Researcher: The target is a putative restriction endonuclease domain-containing protein from Cyanophyceae: MELALEQIILYPGQQLLLKEINWQKFETILSELGESRASRLSYSNGVLEIMVPLPEHEKDKEIIGDIIKILLDERNINFESLGSTTFKNELMNQAVEPDACFYIENYQAVIGKTRLNLEIDPPPDLAIEIDITSRTRLNNYRLETLKIGLEKILIMS

The starting design is a 74-residue minibinder: DDDDDVEFDGVSVTIVPDGDGDKIYVIVQLSPNIVVYIRIPTSKRKAIKKRLKESKSKDDLIFFFLFVLLLAIR

This is the structural model for those sequences.
């Protein structure tokens, strides 16, 4: 049985977990989903998560991001704000897509970049993440997978 | 180590070193659904931990978050 990605519908607040996805398959899925989407991806050791945030949580993230931008602008500090951007590290077998991130000290290193490889690119100074599944076994699994992946990518790189 | 985790009424703060030790991460759970990761020079660790110890409520942790943001953008 084959299933095309276009046959899958995720409404806000929903997530899908795919197991036994090797790195090559993950890369293919990422390419096929494209960059202009409401979904957020995370990948850790053969498990791919695809989730769509709730609108109220997107608004909360936007408010926090606006506060950060206001503080930076008030202090006349240069920065790069990247929306949802895929951070990949093939050696760690990890990838995450935080909902917003900011580069302050190393902002010049990411100017003009749309994709980042944490094997060679610096980590962000700030990242904001939405967790949409606070009440289920999937929420517990997502928290473990995403927290481990995000911490590994941001802390160990 | 033990002072590096504080929680009040669903708002929490965790402080961890990064891999090379010249930075730390302050991880702030602002609500059940929102987490912010803030990367700070290790030299600020004492000030951050001092302010965190003074936090006694959810509102104190929210003001702590703003304090760390101001340090991060300095």
């Amino acid at each position: 049985m084959e299933l095309a990605l276009e046959q899958i519908i995720l409404y806000p607040g929903q997530q899908l977990l795919l197991k036994e996805i090797n790195w090559q398959k993950f890369e293919t899925i990422l390419s096929e989903l494209g960059e202009s989407r409401a979904s957020r991806l995370s990948y850790s050791n053969g498990v791919l998560e695809i989730m769509v945030p709730l609108p109220e949580h997107e608004k909360d993230k936007e408010i926090i991001g606006d506060i950060i931008k206001i503080l930076l602008d008030e202090r006349n500090i240069n920065f790069e704000s990247l929306g949802s951007t895929t951070f990949k590290n093939e050696l760690m077998n990890q990838a995450v897509e935080p909902d917003a991130c900011f580069y302050i000290e190393n902002y010049q290193a990411v100017i003009g970049k749309t994709r980042l490889n944490l094997e060679i690119d610096p980590p962000p100074d700030l990242a904001i993440e939405i967790d949409i599944t606070s009440r289920t076994r999937l929420n517990n699994y997502r928290l473990e997978t995403l927290k481990i992946g995000l911490e590994k990518i941001l802390i160990m790189s | 180590d033990d002072d590096d985790d504080v929680e009040f009424d669903g708002v929490s703060v965790t402080i961890v070193p990064d891999g090379d030790g010249d930075k730390i991460y302050v991880i702030v759970q602002l609500s059940p659904n929102i987490v912010v990761y803030i990367r700070i020079p290790t030299s600020k660790r004492k000030a951050i931990k001092k302010r965190l110890k003074e936090s006694k409520s959810k509102d104190d942790l929210i003001f702590f978050f703003l304090f760390v943001l101001l340090l991060a953008i300095r």

How does it sit?

Modeller: All structures and outcomes here are computed predictions, with no laboratory measurement behind them. The binder's fourth strand pairs with the target's backbone at Asp125, Ala127 and Glu129. Its second helix rests against target Ile68, Leu71 and Leu72, while its third strand reaches target Ile64, Glu105, Leu154 and Ile155.

Researcher: Binder loop residue Asn33 hydrogen-bonds to target His57 and the backbone of Asp131. Does Asn33→Thr make the binder stickier?

Modeller: No, it is predicted to be less sticky. Threonine keeps the backbone pairing with target Asp131 but loses the other hydrogen bonds, and is probably too small to compensate through packing.

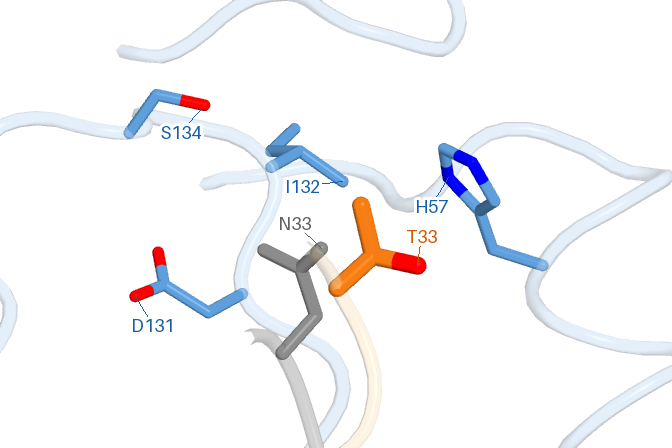
Asn33→Thr, with the old side chain gray, the new one orange, and target residues including His57 and Asp131 blue. Each close-up shows one of several predicted models, with close polar atoms joined by dashes; the text goes by what most predictions agree on, which may be fewer bonds.

Researcher: Binder Pro17, in the second strand, has no steady contact, and helix residue Leu70 meets target Leu71. True or false: Pro17→Ile + Leu70→Tyr weakens binding.

Modeller: False; predicted binding barely shifts, and neither mutation is kept. Ile17 grazes target Ile155, while Tyr70 hydrogen-bonds to target Arg75, perhaps offsetting the lost leucine contact.

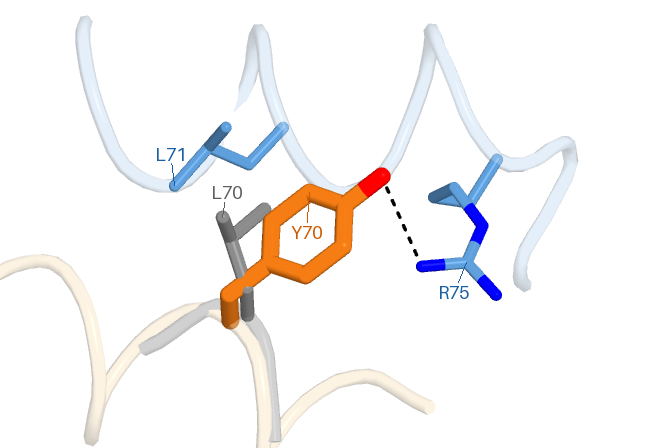
Leu70→Tyr beside target Leu71 and Arg75.

Researcher: Following Leu70→Ala, at that same contact with target Leu71, how does the binder compare with the current lead, still the starting design?

Modeller: It is predicted to bind worse. Alanine only brushes target Arg75 and seems too short to cover the hydrophobic Leu71.

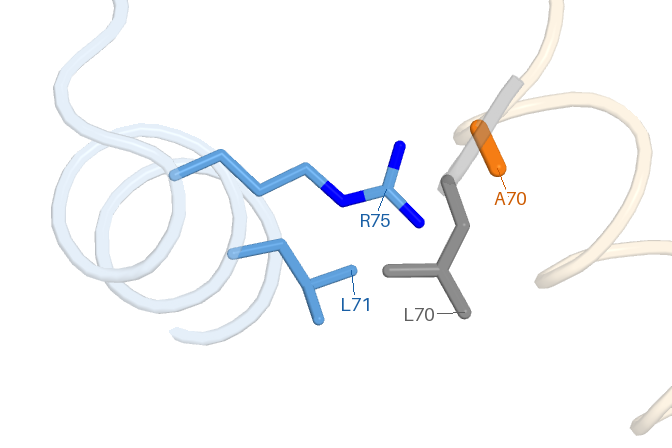
Leu70→Ala beside target Leu71 and Arg75.

Researcher: Binder Arg39, in the fourth strand, lies against target Pro123 and Asp125, pairing with the latter's backbone. Your call on Arg39→Asn: keep, cut or indifferent?

Modeller: Cut; predicted binding worsens sharply. Asparagine retains the contacts with target Asp125 but loses Pro123, suggesting that arginine's reach matters.

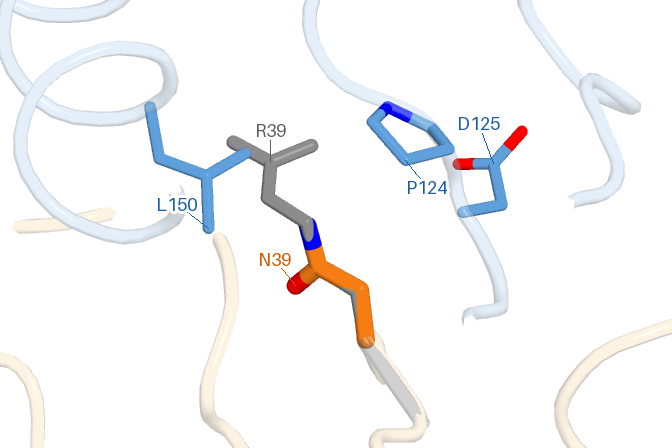
Arg39→Asn near target Pro124, Asp125 and Leu150, with the old binder laid onto the new pose.

Researcher: Ile34, on the same strand, touches target Asp60. Does Ile34→His weaken or strengthen the association?

Modeller: It greatly weakens the predicted association, leaving no reliable placement. A polar ring may fit poorly where a branched, strand-favoring side chain sat.

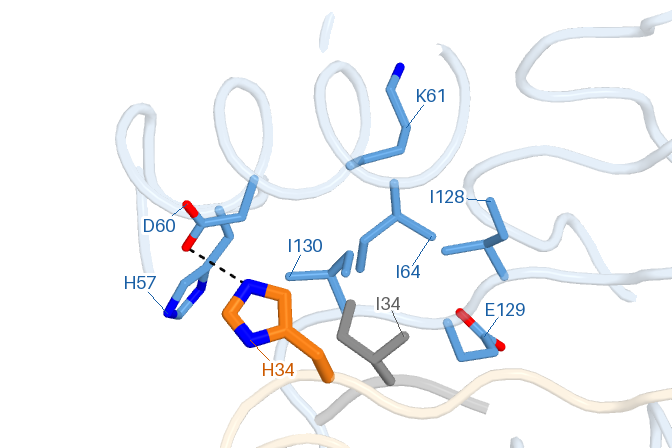
Ile34→His among target His57, Asp60 and Ile64.

Researcher: Phe65, in the binder's second helix, only grazes target Ile64. Does Phe65→Ile make the binder stickier?

Modeller: No, far less sticky in the prediction, and its position becomes uncertain. So faint a contact doesn't explain that; the ring may support the binder's own fold.

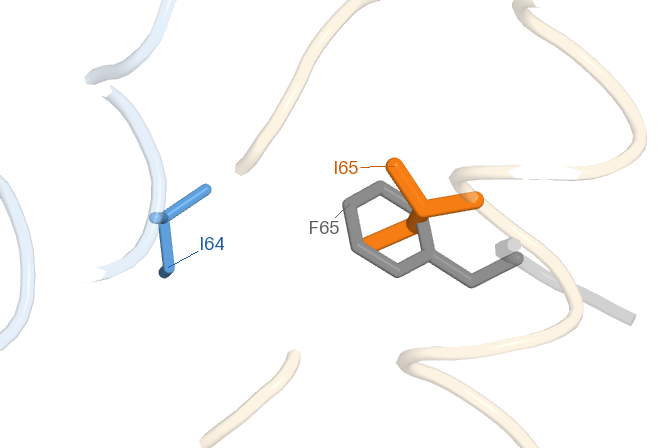
Phe65→Ile beside target Ile64.

Researcher: Ile27, in the third strand, brushes target Glu151. True or false: Ile27→Phe makes a weaker binder.

Modeller: True, much weaker as modelled. Phe27 meets target Lys147, and binder Val16 gains contact with target Glu151. Those gains don't explain the loss, though the bulky ring might disturb packing.

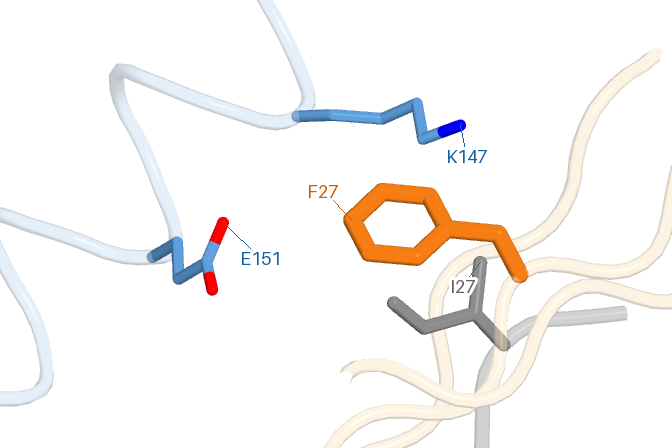
Ile27→Phe near target Lys147 and Glu151.

Researcher: Binder Asn33 bonds to target His57 and Asp131, and its neighbor Ile34 meets target Asp60. How does Asn33→Asp + Ile34→Thr compare with the current lead?

Modeller: It is expected to bind far worse, and no dependable arrangement emerges. Added negative charge near the target's aspartates could be responsible, but the two mutations can't be separated.

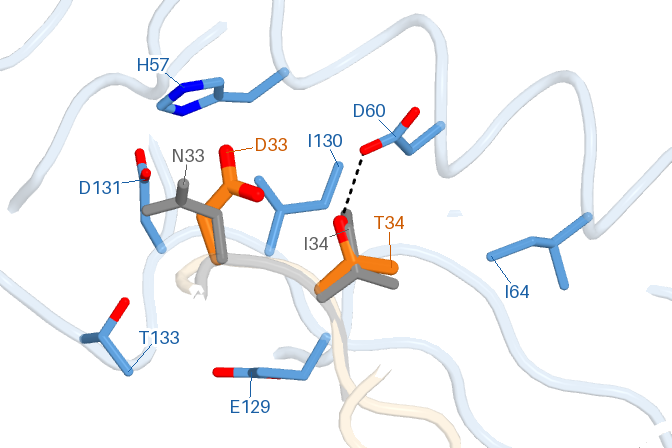
Asn33→Asp + Ile34→Thr near target His57, Asp60 and Asp131.

Researcher: Binder strand residue Ile38 rests on target Leu126, and helix residue Leu70 on target Leu71. Ile38→Val + Leu70→Val: keep, cut or indifferent?

Modeller: Cut; computed binding worsens. Val38 still reaches target Leu126, but Val70 loses target Leu71 and just skims Arg75. Either shortening could loosen the hydrophobic fit.

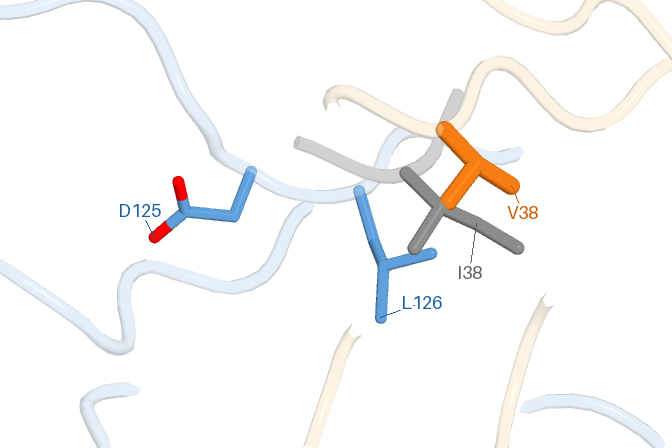
Ile38→Val beside target Asp125 and Leu126.

Researcher: Pro41, in the binder's fourth strand, makes no lasting target contact. Does Pro41→Ile weaken or strengthen the association?

Modeller: It weakens it severely in the prediction, with no convincing docking. Contacts offer no explanation; proline may hold the local backbone in shape.

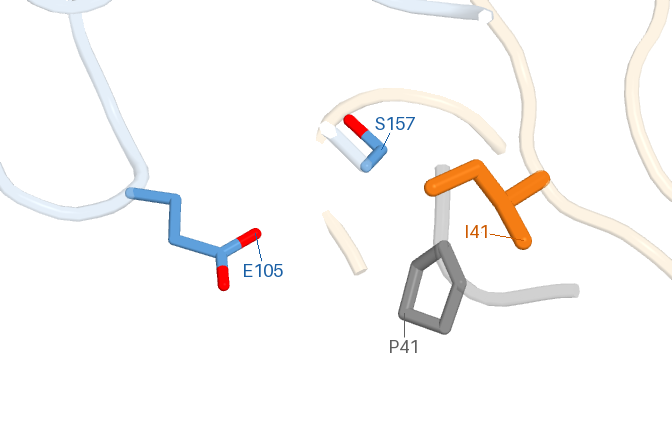
Pro41→Ile with target Glu105 and Ser157.

Researcher: Back to binder Arg39, against target Pro123 and Asp125. Does Arg39→Glu make the binder stickier?

Modeller: No, it is predicted to be far less sticky and cannot be placed reliably. Glutamate is shorter than arginine, as asparagine is, and may also repel target Asp125.

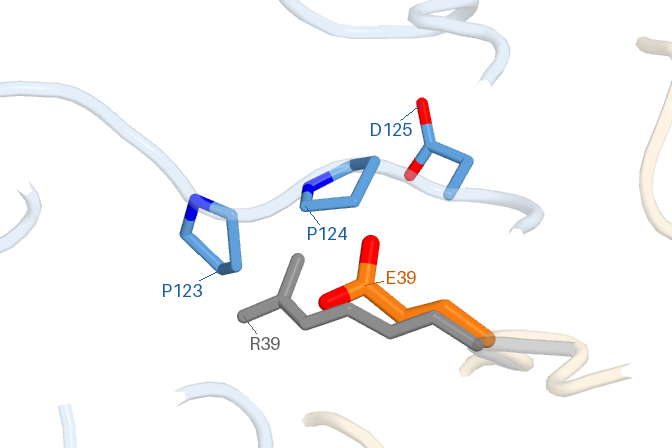
Arg39→Glu near target Pro123, Pro124 and Asp125, with the variant laid onto the earlier design's pose.

Researcher: Tyr25, in the third strand, covers target Leu154 and Ile155 and hydrogen-bonds to Leu154's backbone. True or false: Tyr25→Phe weakens binding.

Modeller: True, predicted binding weakens. Phe25 touches target Glu151 and Leu154, and binder Arg39 also reaches Leu154. Losing both the hydroxyl's bond and the Ile155 contact probably outweighs those gains.

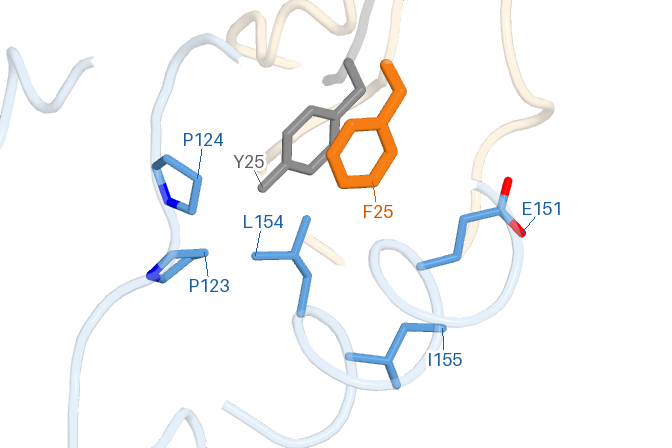
Tyr25→Phe near target Glu151, Leu154 and Ile155.

Researcher: Take that tyrosine again, along with binder Val35, which pairs with target Glu129's backbone. How does Tyr25→Trp + Val35→Ile compare with the current lead?

Modeller: It is predicted to bind better and becomes the current lead. Trp25 lacks the hydrogen bond but covers target Leu154 and Ile155, and Ile35 keeps the pairing. Binder Ile34 and Tyr37 gain target His57 and Glu151, respectively. The broader ring may suit that hydrophobic patch, though neither mutation can be credited alone.

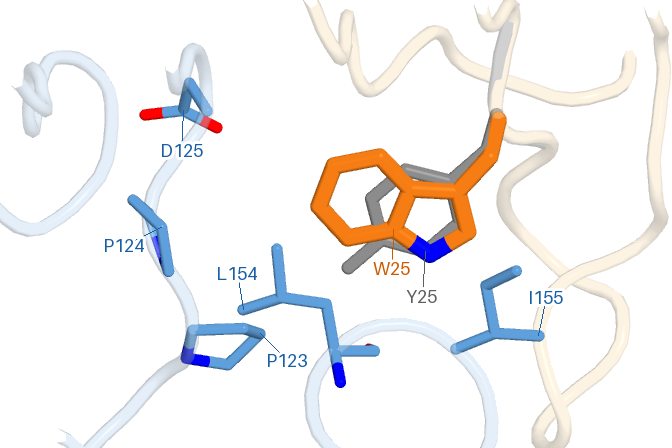
Tyr25→Trp near target Pro123, Leu154 and Ile155.

Researcher: Binder loop residue Gly19 makes a backbone hydrogen bond with target Ile155. Your call on Gly19→Pro?

Modeller: Cut; modelled binding falls steeply. The binder shifts and Pro19 meets target Glu151. Binder Val16 and Trp25 lose target Ile155, and binder Ile27 loses Glu151. Proline's rigidity and missing amide hydrogen plausibly disrupt the loop's attachment.

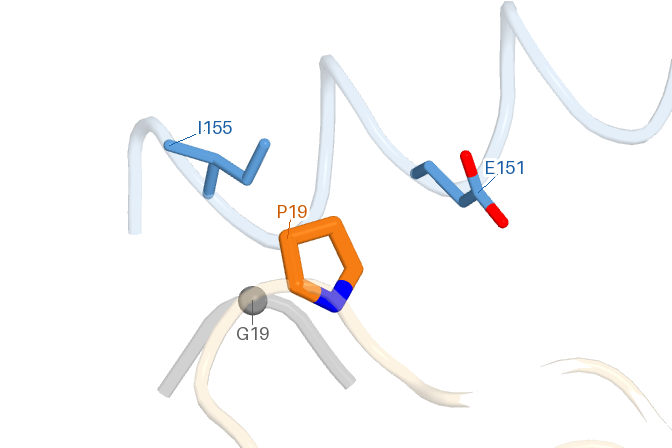
Gly19→Pro near target Glu151 and Ile155.

Researcher: Third-strand Gln29 touches target Arg135, and helix residue Leu69 nestles against target Ile68 and Leu71. Does Gln29→Trp + Leu69→Gln weaken or strengthen the association?

Modeller: It greatly weakens the computed association, leaving the complex ill defined. Polar glutamine probably suits that hydrophobic patch poorly, though tryptophan's bulk could contribute.

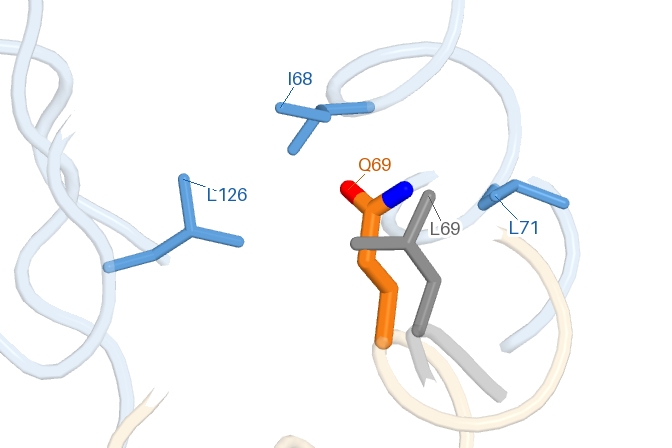
Leu69→Gln among target Ile68, Leu71 and Leu126.

Researcher: Third-strand Leu30 leans on target Ile64. With Leu69 changed again, does Leu30→Phe + Leu69→Arg make the binder stickier?

Modeller: No, far less sticky by prediction, with no trustworthy placement. Burying arginine's charge could be costly, as could crowding from phenylalanine.

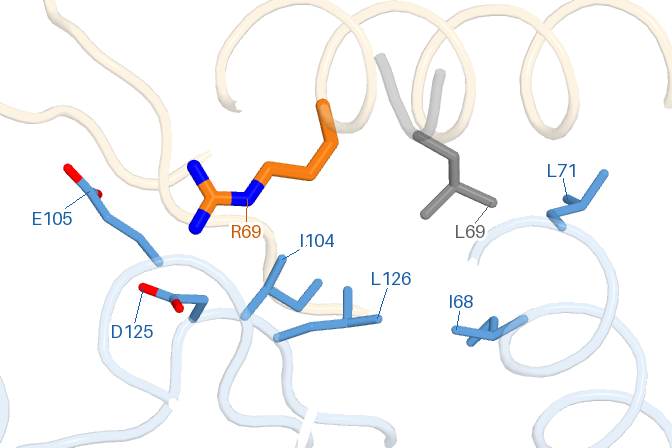
Leu69→Arg among target Ile68, Leu71 and Leu126.

Researcher: Binder Asn33 still hydrogen-bonds to target His57 and Asp131. True or false: Asn33→Tyr makes a weaker binder.

Modeller: False; predicted binding hardly moves, so asparagine stays. Tyrosine keeps the backbone pairing and loses the same bonds as threonine, but its larger surface against those two target residues may compensate.

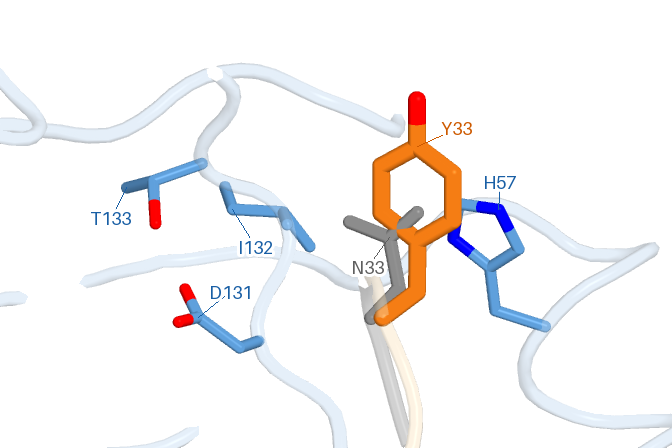
Asn33→Tyr beside target His57 and Asp131.

Researcher: Binder Gln29 lies against target Arg135. Following Gln29→His, how does the binder compare with the current lead?

Modeller: It is expected to bind better, and the mutation is carried forward. His29 has no persistent target contact, so the contacts don't explain the gain.

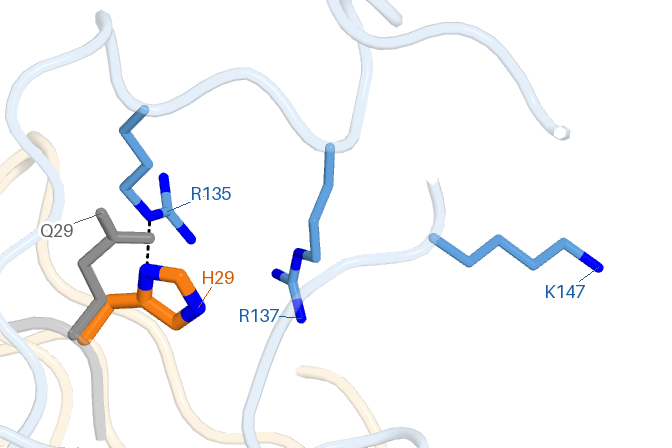
Gln29→His with target Arg135, Arg137 and Lys147.

Researcher: Thr14, in the binder's second strand, has no steady partner on the target. Thr14→Arg: keep, cut or indifferent?

Modeller: Keep; predicted binding improves. Arg14 forms a salt bridge with target Glu151, which likely outweighs the loss of binder Gly19's backbone bond to target Ile155.

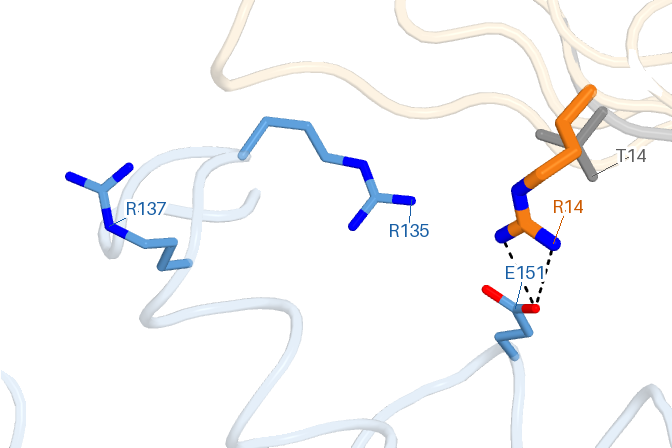
Thr14→Arg with target Arg135, Arg137 and Glu151.

Researcher: Which design is best overall?

Modeller: The one carrying Thr14→Arg + Tyr25→Trp + Gln29→His + Val35→Ile, which has a confidently modelled interface and is predicted to bind far better than the start: DDDDDVEFDGVSVRIVPDGDGDKIWVIVHLSPNIIVYIRIPTSKRKAIKKRLKESKSKDDLIFFFLFVLLLAIR

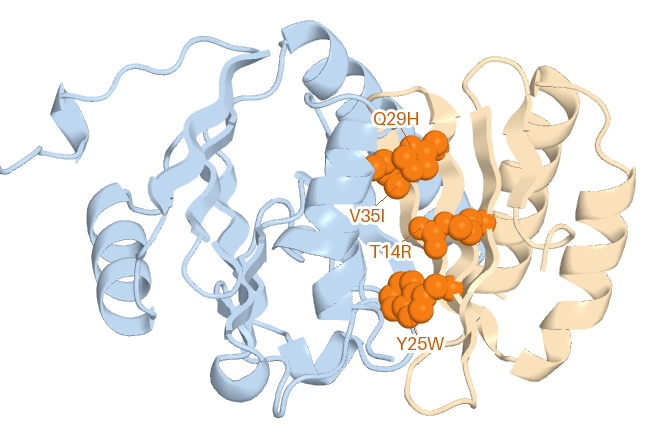
The final complex, with the target pale blue, the binder pale orange, and side chains that differ from the start as orange spheres.

Researcher: What does this target want from a binder?

Modeller: The predictions favor a strand paired along target Asp125 to Glu129, with branched, hydrophobic Ile34 and long, positive Arg39 on the binder. Just before that strand, position 33 accepts hydrogen-bonding asparagine or broad tyrosine. They also favor hydrophobic cover from binder Leu69, Leu70 and Ile73 around target Leu71, a large aromatic at binder position 25 spanning target Leu154 and Ile155, and arginine at 14 facing target Glu151. Histidine at 29 helps for unclear reasons.

They argue against shorter or acidic side chains at binder position 39, small ones at 70 and proline at 19. Polar residues at 34 and 69 also look unfavorable, though the evidence at 69 comes only from paired mutations. Binder Ile27, Pro41 and Phe65 are worth preserving: they start with little or no target contact, yet the replacement tried at each sharply lowers predicted binding.